# A minibinder for a DUF4878 domain-containing protein

The binder covered a surface formed mainly by β-strands, with a helical patch alongside, on a DUF4878 domain-containing protein from Bdellovibrionota. All structures and binding changes described here came from computational prediction, not from experiments.

Target sequence: MKLNLLVIMFLSLSFGCTKKMGPEESLREFVRLSINGKMDKSTLLDSTTGNLKNELDALDEDQMSKYLKVEGASRDSFRVNLNNCQPTICFLTYTLKYEQSSNGAKSFDVELKKMAELRLVEEKWLLADITDIKTYYQAEQPIEP

Starting binder, 68 residues: NVVEALRFRVFVGGRRRTATFYYRADGSAEVIVEGGELPSEEKQQAIAAYLKHEFELPDDVEIRWIAQ

Folding the sequences together gives this model.
């Protein structure tokens, strides 16, 4: 009896029945890793495609290290607001909120509203671009309120 | 008379381009994209849906896309 072959086939069937990450789950995981400082360069480049991957691949080591970690962020929340998907491309608008701390104390709340473009590549949803459609920073303002 | 406005950056034709949304008192809505190109129709639809949601526009508002 070839027990190892049977176990491998059984495990393959189980994985085939369980799940593939959809576009929302892929985006949530990307954001979660970024906020928690758990993103590394290899994971970042493997999770991206298109324009975003090209921009990230062009970063030097110092620029990349600043991209991989959000300093002082805590108590984050993530919500997909709108979903506009075709079979191989999805546009997801989302809100990311977190508390920004400085010098060990909470300094302010941050709210980002963005649109992610994801593309299906070899059965994985990869991030191709991020658009800042509505963003409020203390130093930046909407042009014509 | 402009009621709502938003300037943002969108990737079009290999570069990030400035786009400006206007919603006016007469109910007209438009997005003007600099650089002579518009994003794909799918991307236009997605951004339009976001703008309608964010600014609580009437669902039947038609957003005109203008390449400048």
């Amino acid at each position: 009896m070839k027990l190892n072959l049977l176990v491998i086939m059984f495990l393959s069937l189980s994985f085939g029945c369980t799940k593939k990450m959809g576009p929302e789950e892929s985006l949530r995981e990307f954001v979660r890793l970024s906020i928690n400082g758990k993103m590394d360069k290899s994971t970042l480049l493997d999770s991206t495609t298109g324009n975003l991957k090209n921009e990230l691949d062009a970063l030097d080591e110092d620029q990349m290290s600043k991209y991989l970690k959000v300093e002082g962020a805590s108590r984050d929340s993530f919500r997909v607001n709108l979903n506009n998907c075709q079979p191989t491309i999805c546009f997801l608008t989302y809100t990311l909120k977190y508390e920004q701390s400085s010098n060990g104390a909470k300094s302010f709340d941050v709210e980002l509203k963005k649109m992610a473009e994801l593309r299906l590549v070899e059965e994985k949803w990869l991030l191709a671009d991020i658009t800042d459609i509505k963003t409020y920073y203390q130093a930046e303002q909407p042009i014509e309120p | 008379n402009v009621v709502e406005a938003l300037r943002f950056r969108v990737f079009v034709g290999g570069r990030r381009r400035t786009a400006t949304f206007y919603y006016r008192a007469d109910g007209s809505a438009e997005v003007i994209v600099e650089g002579g190109e518009l994003p794909s129709e799918e991307k236009q639809q997605a951004i339009a849906a976001y703008l309608k949601h964010e600014f609580e526009l009437p669902d039947d508002v038609e957003i005109r896309w203008i390449a400048q």

The binder's helix lay across target F91, T93, M115 and I133, while its first two strands reached target K134, N51, E55 and D129. Each candidate was compared with the reference, the best design up to that point. Residues belong to the binder unless assigned to the target.

## The first strand and the helix

Candidate 1 combined L6W and E42L, and the predicted effect was positive. W6 kept leucine's contact with target K134, also reached I133 and hydrogen-bonded to its backbone. L42 rested against target Q86 and F91, where glutamate had only grazed F91. Y50 also gained a hydrogen bond to the target K113 backbone. Either edit could have helped, and both entered the reference.

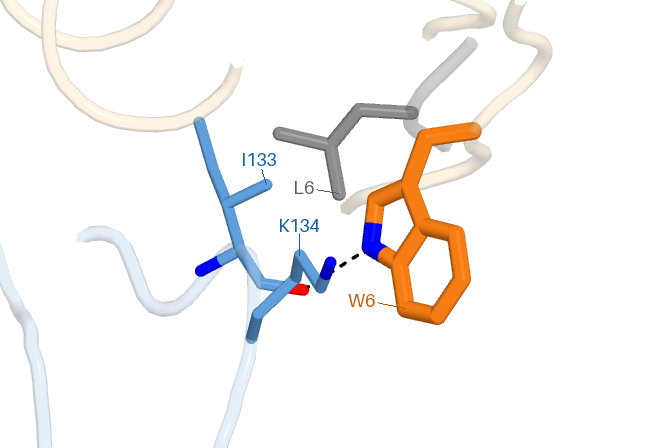
L6W beside target I133 and K134, with the old side chain gray, the new one orange and target residues blue. Dashes in these pictures mark polar contacts in a single prediction; the text follows the consensus of the predictions, so the two can differ.

Candidate 2, with R9Y, R16Q and L42V, was predicted to impair binding severely. The complex could not be modelled reliably, leaving the cause open. R9 had been marginal to the interface, whereas R16 had formed salt bridges with target E55 and D129, and L42 had covered target F91.

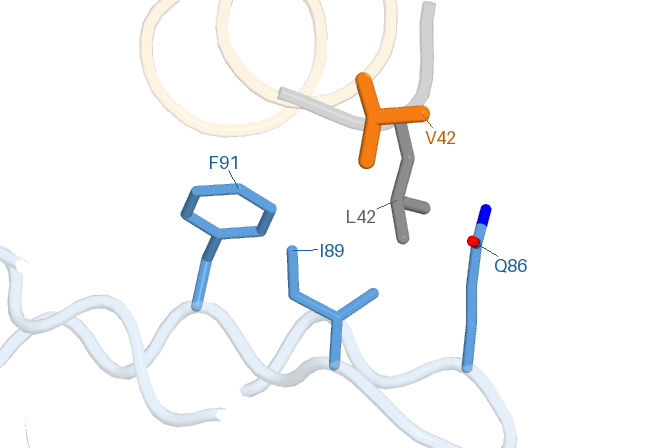
L42V with target Q86, I89 and F91.

For candidate 3, F11L with L42E, the predicted effect was strongly negative. L11 remained against target N51 but exchanged E55 for D129, and E42 scarcely reached target F91. F8 and A46 lost contact with target T131 and M115, respectively, suggesting a looser fit beyond the edited sites.

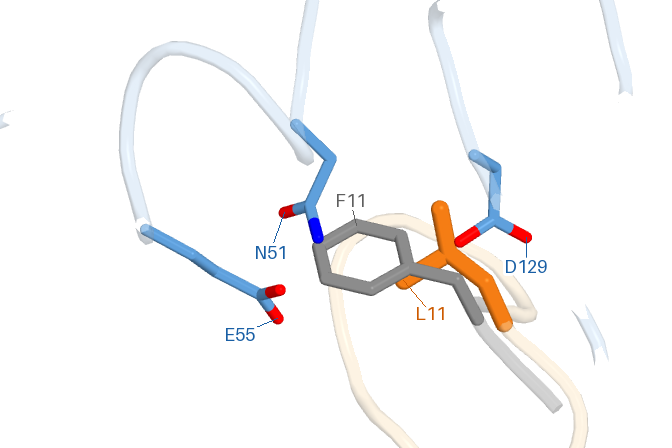
F11L with target N51, E55 and D129.

Candidate 4 paired L42E with Y50D and was predicted to weaken binding sharply. No dependable binding mode emerged. Y50, on the helix, had lain against target T93, K114, M115 and I133, and a short carboxylate may be costly to bury on this partly nonpolar patch.

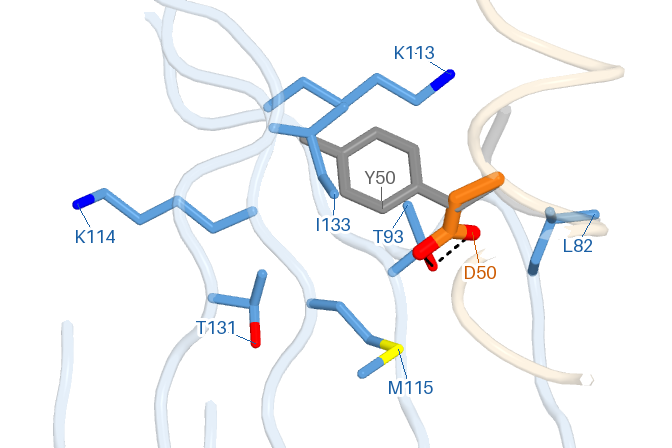
Y50D amid target T93, K113, M115, I133 and their neighbours.

Candidate 5 carried F11L, L42E and Y50A, which together were predicted to improve binding. A50 gave up tyrosine's backbone hydrogen bond and its reach to target K114 and M115, keeping T93 and I133. L11 again met target N51 and D129, E42 lay against target F91, and H53 gained target N81.

Only Y50A separated this design from candidate 3, so alanine accounted for the recovery in that background. A small side chain may have let the helix settle more favorably, despite the lost contacts. All three edits were carried forward.

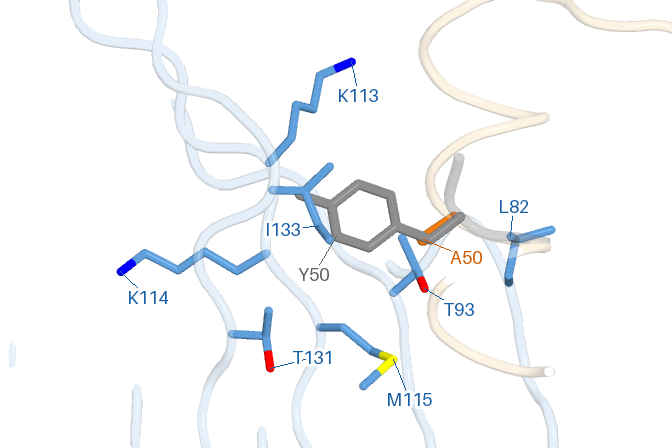
Y50A amid target T93, K113, M115, I133 and their neighbours.

## Charged positions along the helix

A49V and E54D, in candidate 6, had a large negative predicted effect. Position 49 remained peripheral, near target L82. E54 had formed a salt bridge with target K113, touched K134 and hydrogen-bonded to Y136, but D54 retained only K113. Aspartate was probably too short to span these partners, although valine may have contributed.

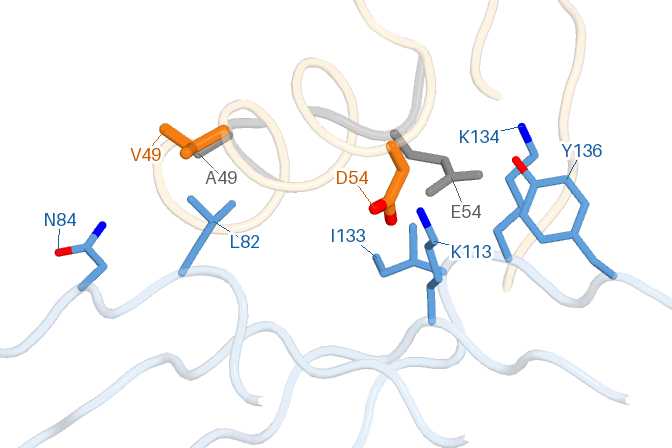
E54D and A49V with target L82, N84, K113, K134 and Y136.

Candidate 7 introduced E42K, K43E and I47M and was predicted to impair binding greatly. K42 left target F91 for a hydrogen bond with Q86, and M47 extended beyond target M115 to T131 and I133. However, E43 placed a negative charge beside target E117 and D129, the former salt-bridge partners of K43. Repulsion plausibly outweighed the added contacts.

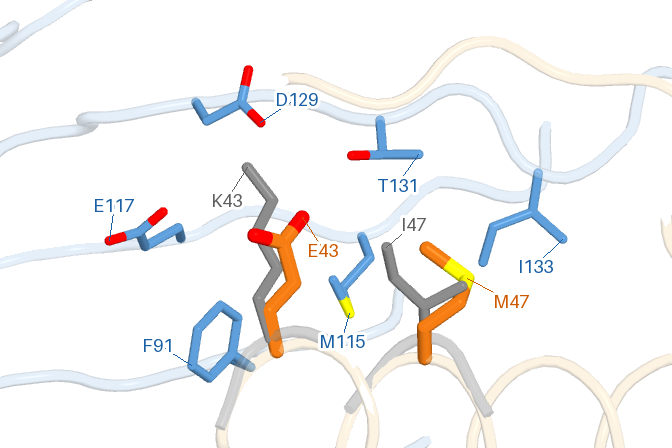
K43E and I47M with target F91, M115, E117, D129, T131 and I133.

With F8R and E54R, candidate 8 showed a strongly negative predicted effect. Its placement on the target was uncertain. The edits removed the aromatic ring resting on target T131 and reversed the charge facing target K113, and either could have been disruptive.

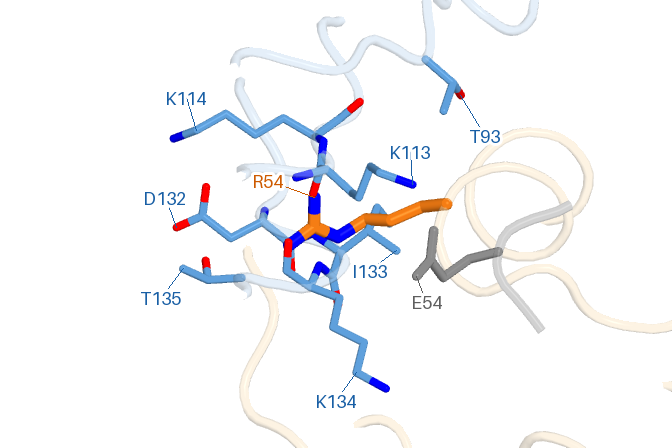
E54R near target K113, I133 and K134, with the variant overlaid on the earlier design's pose.

Candidate 9, W6D with K43W, was predicted to impair binding. D6 gained a salt bridge with target K134 but lost the hydrogen bond to the I133 backbone. W43 lay against target F91, M115, E117 and D129, yet could not replace lysine's charge pairing with the two acids, a possible reason for the decline.

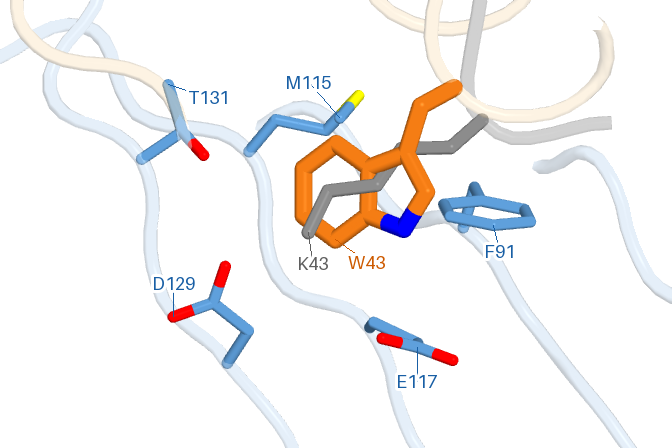
K43W with target F91, M115, E117, D129 and T131.

The predicted effect of E42S and E54K, in candidate 10, was strongly negative. S42 only brushed target Q86 and F91. K54 touched target I133 but lost glutamate's links to K113, K134 and Y136, consistent with a positive charge being ill suited to this lysine-rich site.

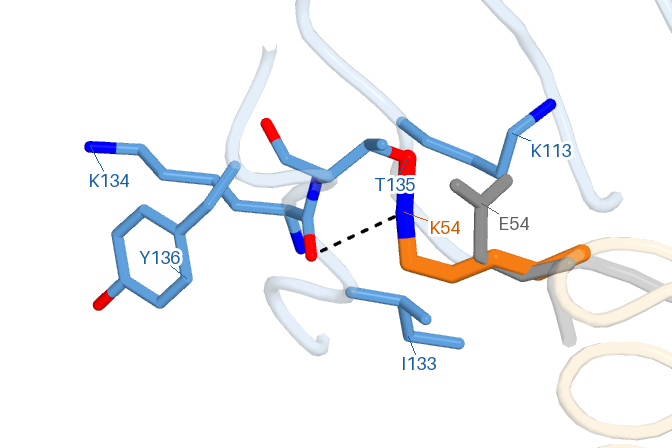
E54K with target K113, I133, K134, T135 and Y136.

## The strands and the middle of the helix

Candidate 11 combined R16F and I47Q and was predicted to reduce binding substantially. No trustworthy complex was obtained, so the cause remained unclear. Phenylalanine could supply neither arginine's salt bridges nor its hydrogen bond to the target I130 backbone, and glutamine put an amide where isoleucine had met target M115.

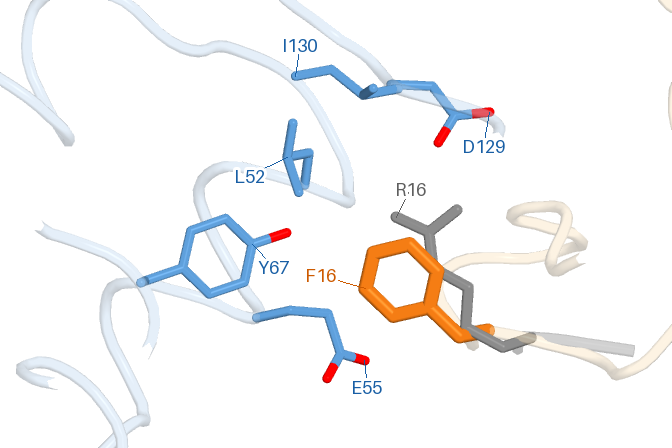
R16F with target L52, E55, Y67, D129 and I130.

For candidate 12, comprising R9S, E34D and A50E, the predicted effect was also strongly negative. Its binding mode was unresolved. R9 had only grazed target T131 and E34 had no persistent target contact, making A50E the likeliest cause. As in candidate 4, an acid was introduced opposite target T93 and I133.

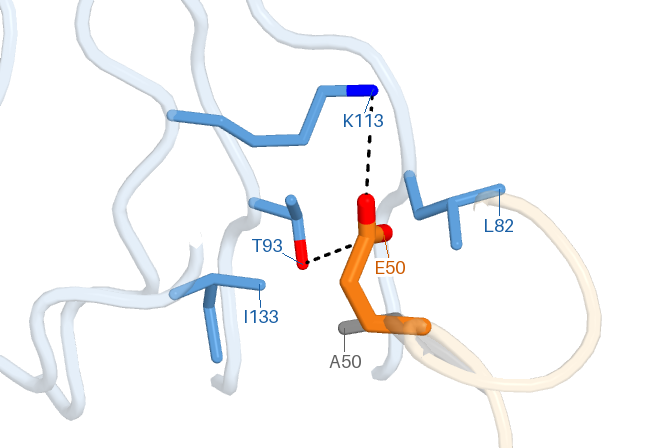
A50E with target L82, T93, K113 and I133.

Candidate 13, with W6L and I47T, was predicted to improve binding. L6 lay against target I133, without tryptophan's hydrogen bond or K134 contact. T47 retained only a faint contact with target M115, while A46 lost M115 and A50 lost target I133. These losses did not explain the gain, and neither edit was isolated. Both passed into the reference.

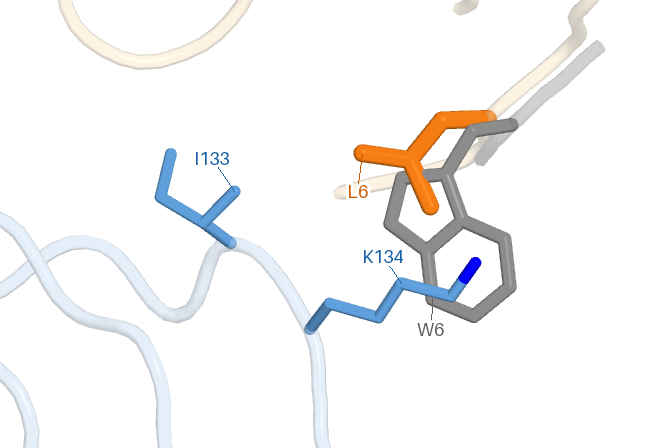
W6L beside target I133 and K134.

L11V and R16Q, in candidate 14, left predicted binding essentially unchanged. V11 preserved the contacts with target N51 and D129, while Q16 lost the salt bridges to target E55 and D129. New contacts from helix residues A46, A50 and E54 may have compensated. The R16 salt bridges thus appeared dispensable in this background, and the reference was retained.

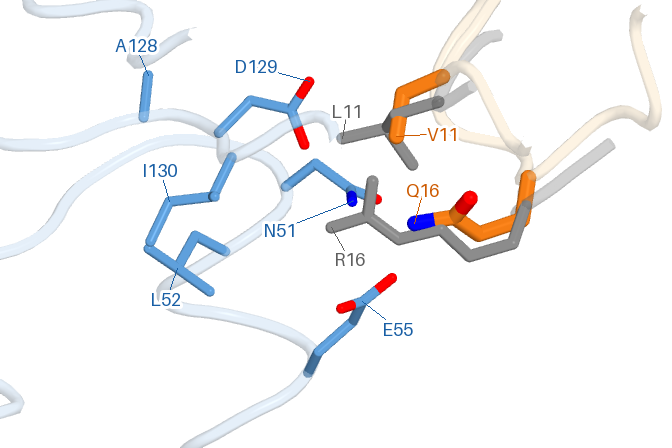
L11V and R16Q with target N51, L52, E55, A128, D129 and I130.

Candidate 15 paired F8Y with K43Y, and the predicted effect was negative. Y8 kept phenylalanine's contact with target T131. Y43 stayed on target F91, reached M115 and hydrogen-bonded to T131, but forfeited the salt bridges to E117 and D129. This again suggested that charge mattered more than bulk at position 43.

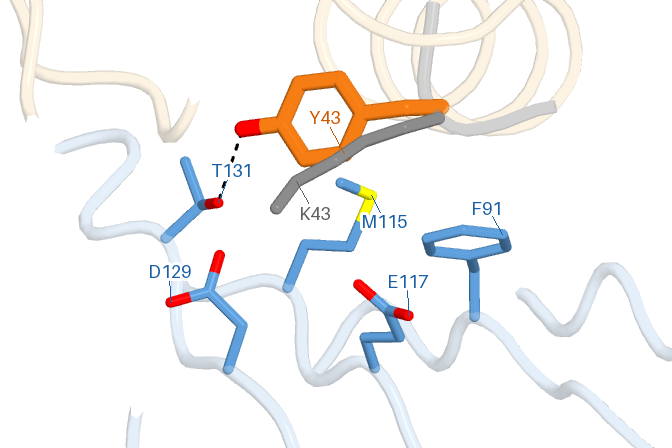
K43Y with target F91, M115, E117, D129 and T131.

Candidate 16, carrying G14Q, R16M and T47W, was predicted to impair binding. Loop residue 14 remained marginal beside target N51, and M16 lost arginine's salt bridges. W47 spread over target M115, T131 and I133, but F8 lost T131, E42 lost target F91, and K43 lost its salt bridge to target D129. The large ring may have displaced these interactions.

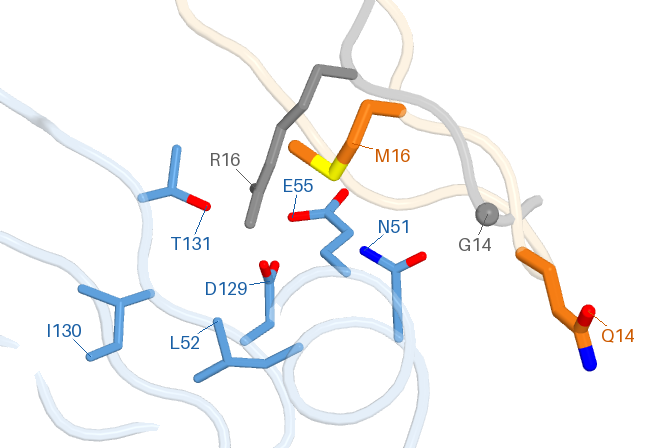
R16M and G14Q with target N51, L52, E55, D129, I130 and T131.

## The interface as a whole

Candidate 13 was the best design overall, with a confidently modelled interface and much better predicted binding than the start. Positions 6 and 42 had returned to their original residues, leaving F11L, I47T and Y50A as the net edits.

Final binder: NVVEALRFRVLVGGRRRTATFYYRADGSAEVIVEGGELPSEEKQQATAAALKHEFELPDDVEIRWIAQ

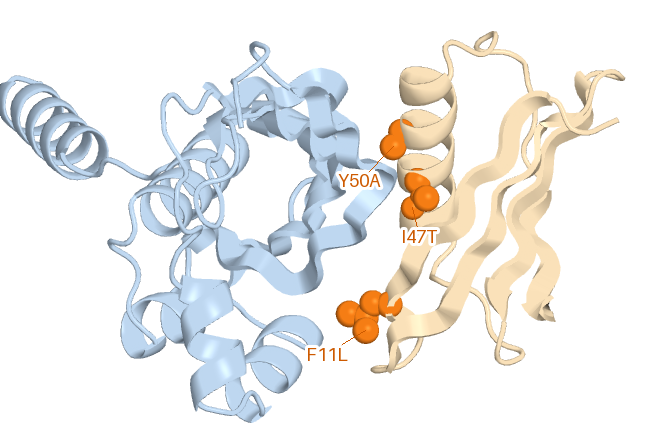
The final complex, with the target pale blue, the binder pale orange and side chains that differ from the start as orange spheres.

The predictions favored a helix with complementary charges at two sites: K43 facing target E117 and D129, and E54 reaching target K113 and Y136. Between them, they favored small, uncharged side chains, namely A46 on target F91, T47 near M115 and A50 on T93. E42 on target F91 and H53 on target N81 and L82 completed the helix contacts.

On the strands, the favored design placed nonpolar L6, F8 and L11 against target I133, T131 and N51/D129, respectively. R16 paired with target E55 and D129, although glutamine was tolerated alongside V11.

The predictions argued against removing the positive charge at 43, shortening or reversing the acid at 54, placing an acid at 50, and enlarging 47. These preferences were inferred mostly from combined edits, and additional contacts alone did not reliably improve predicted binding.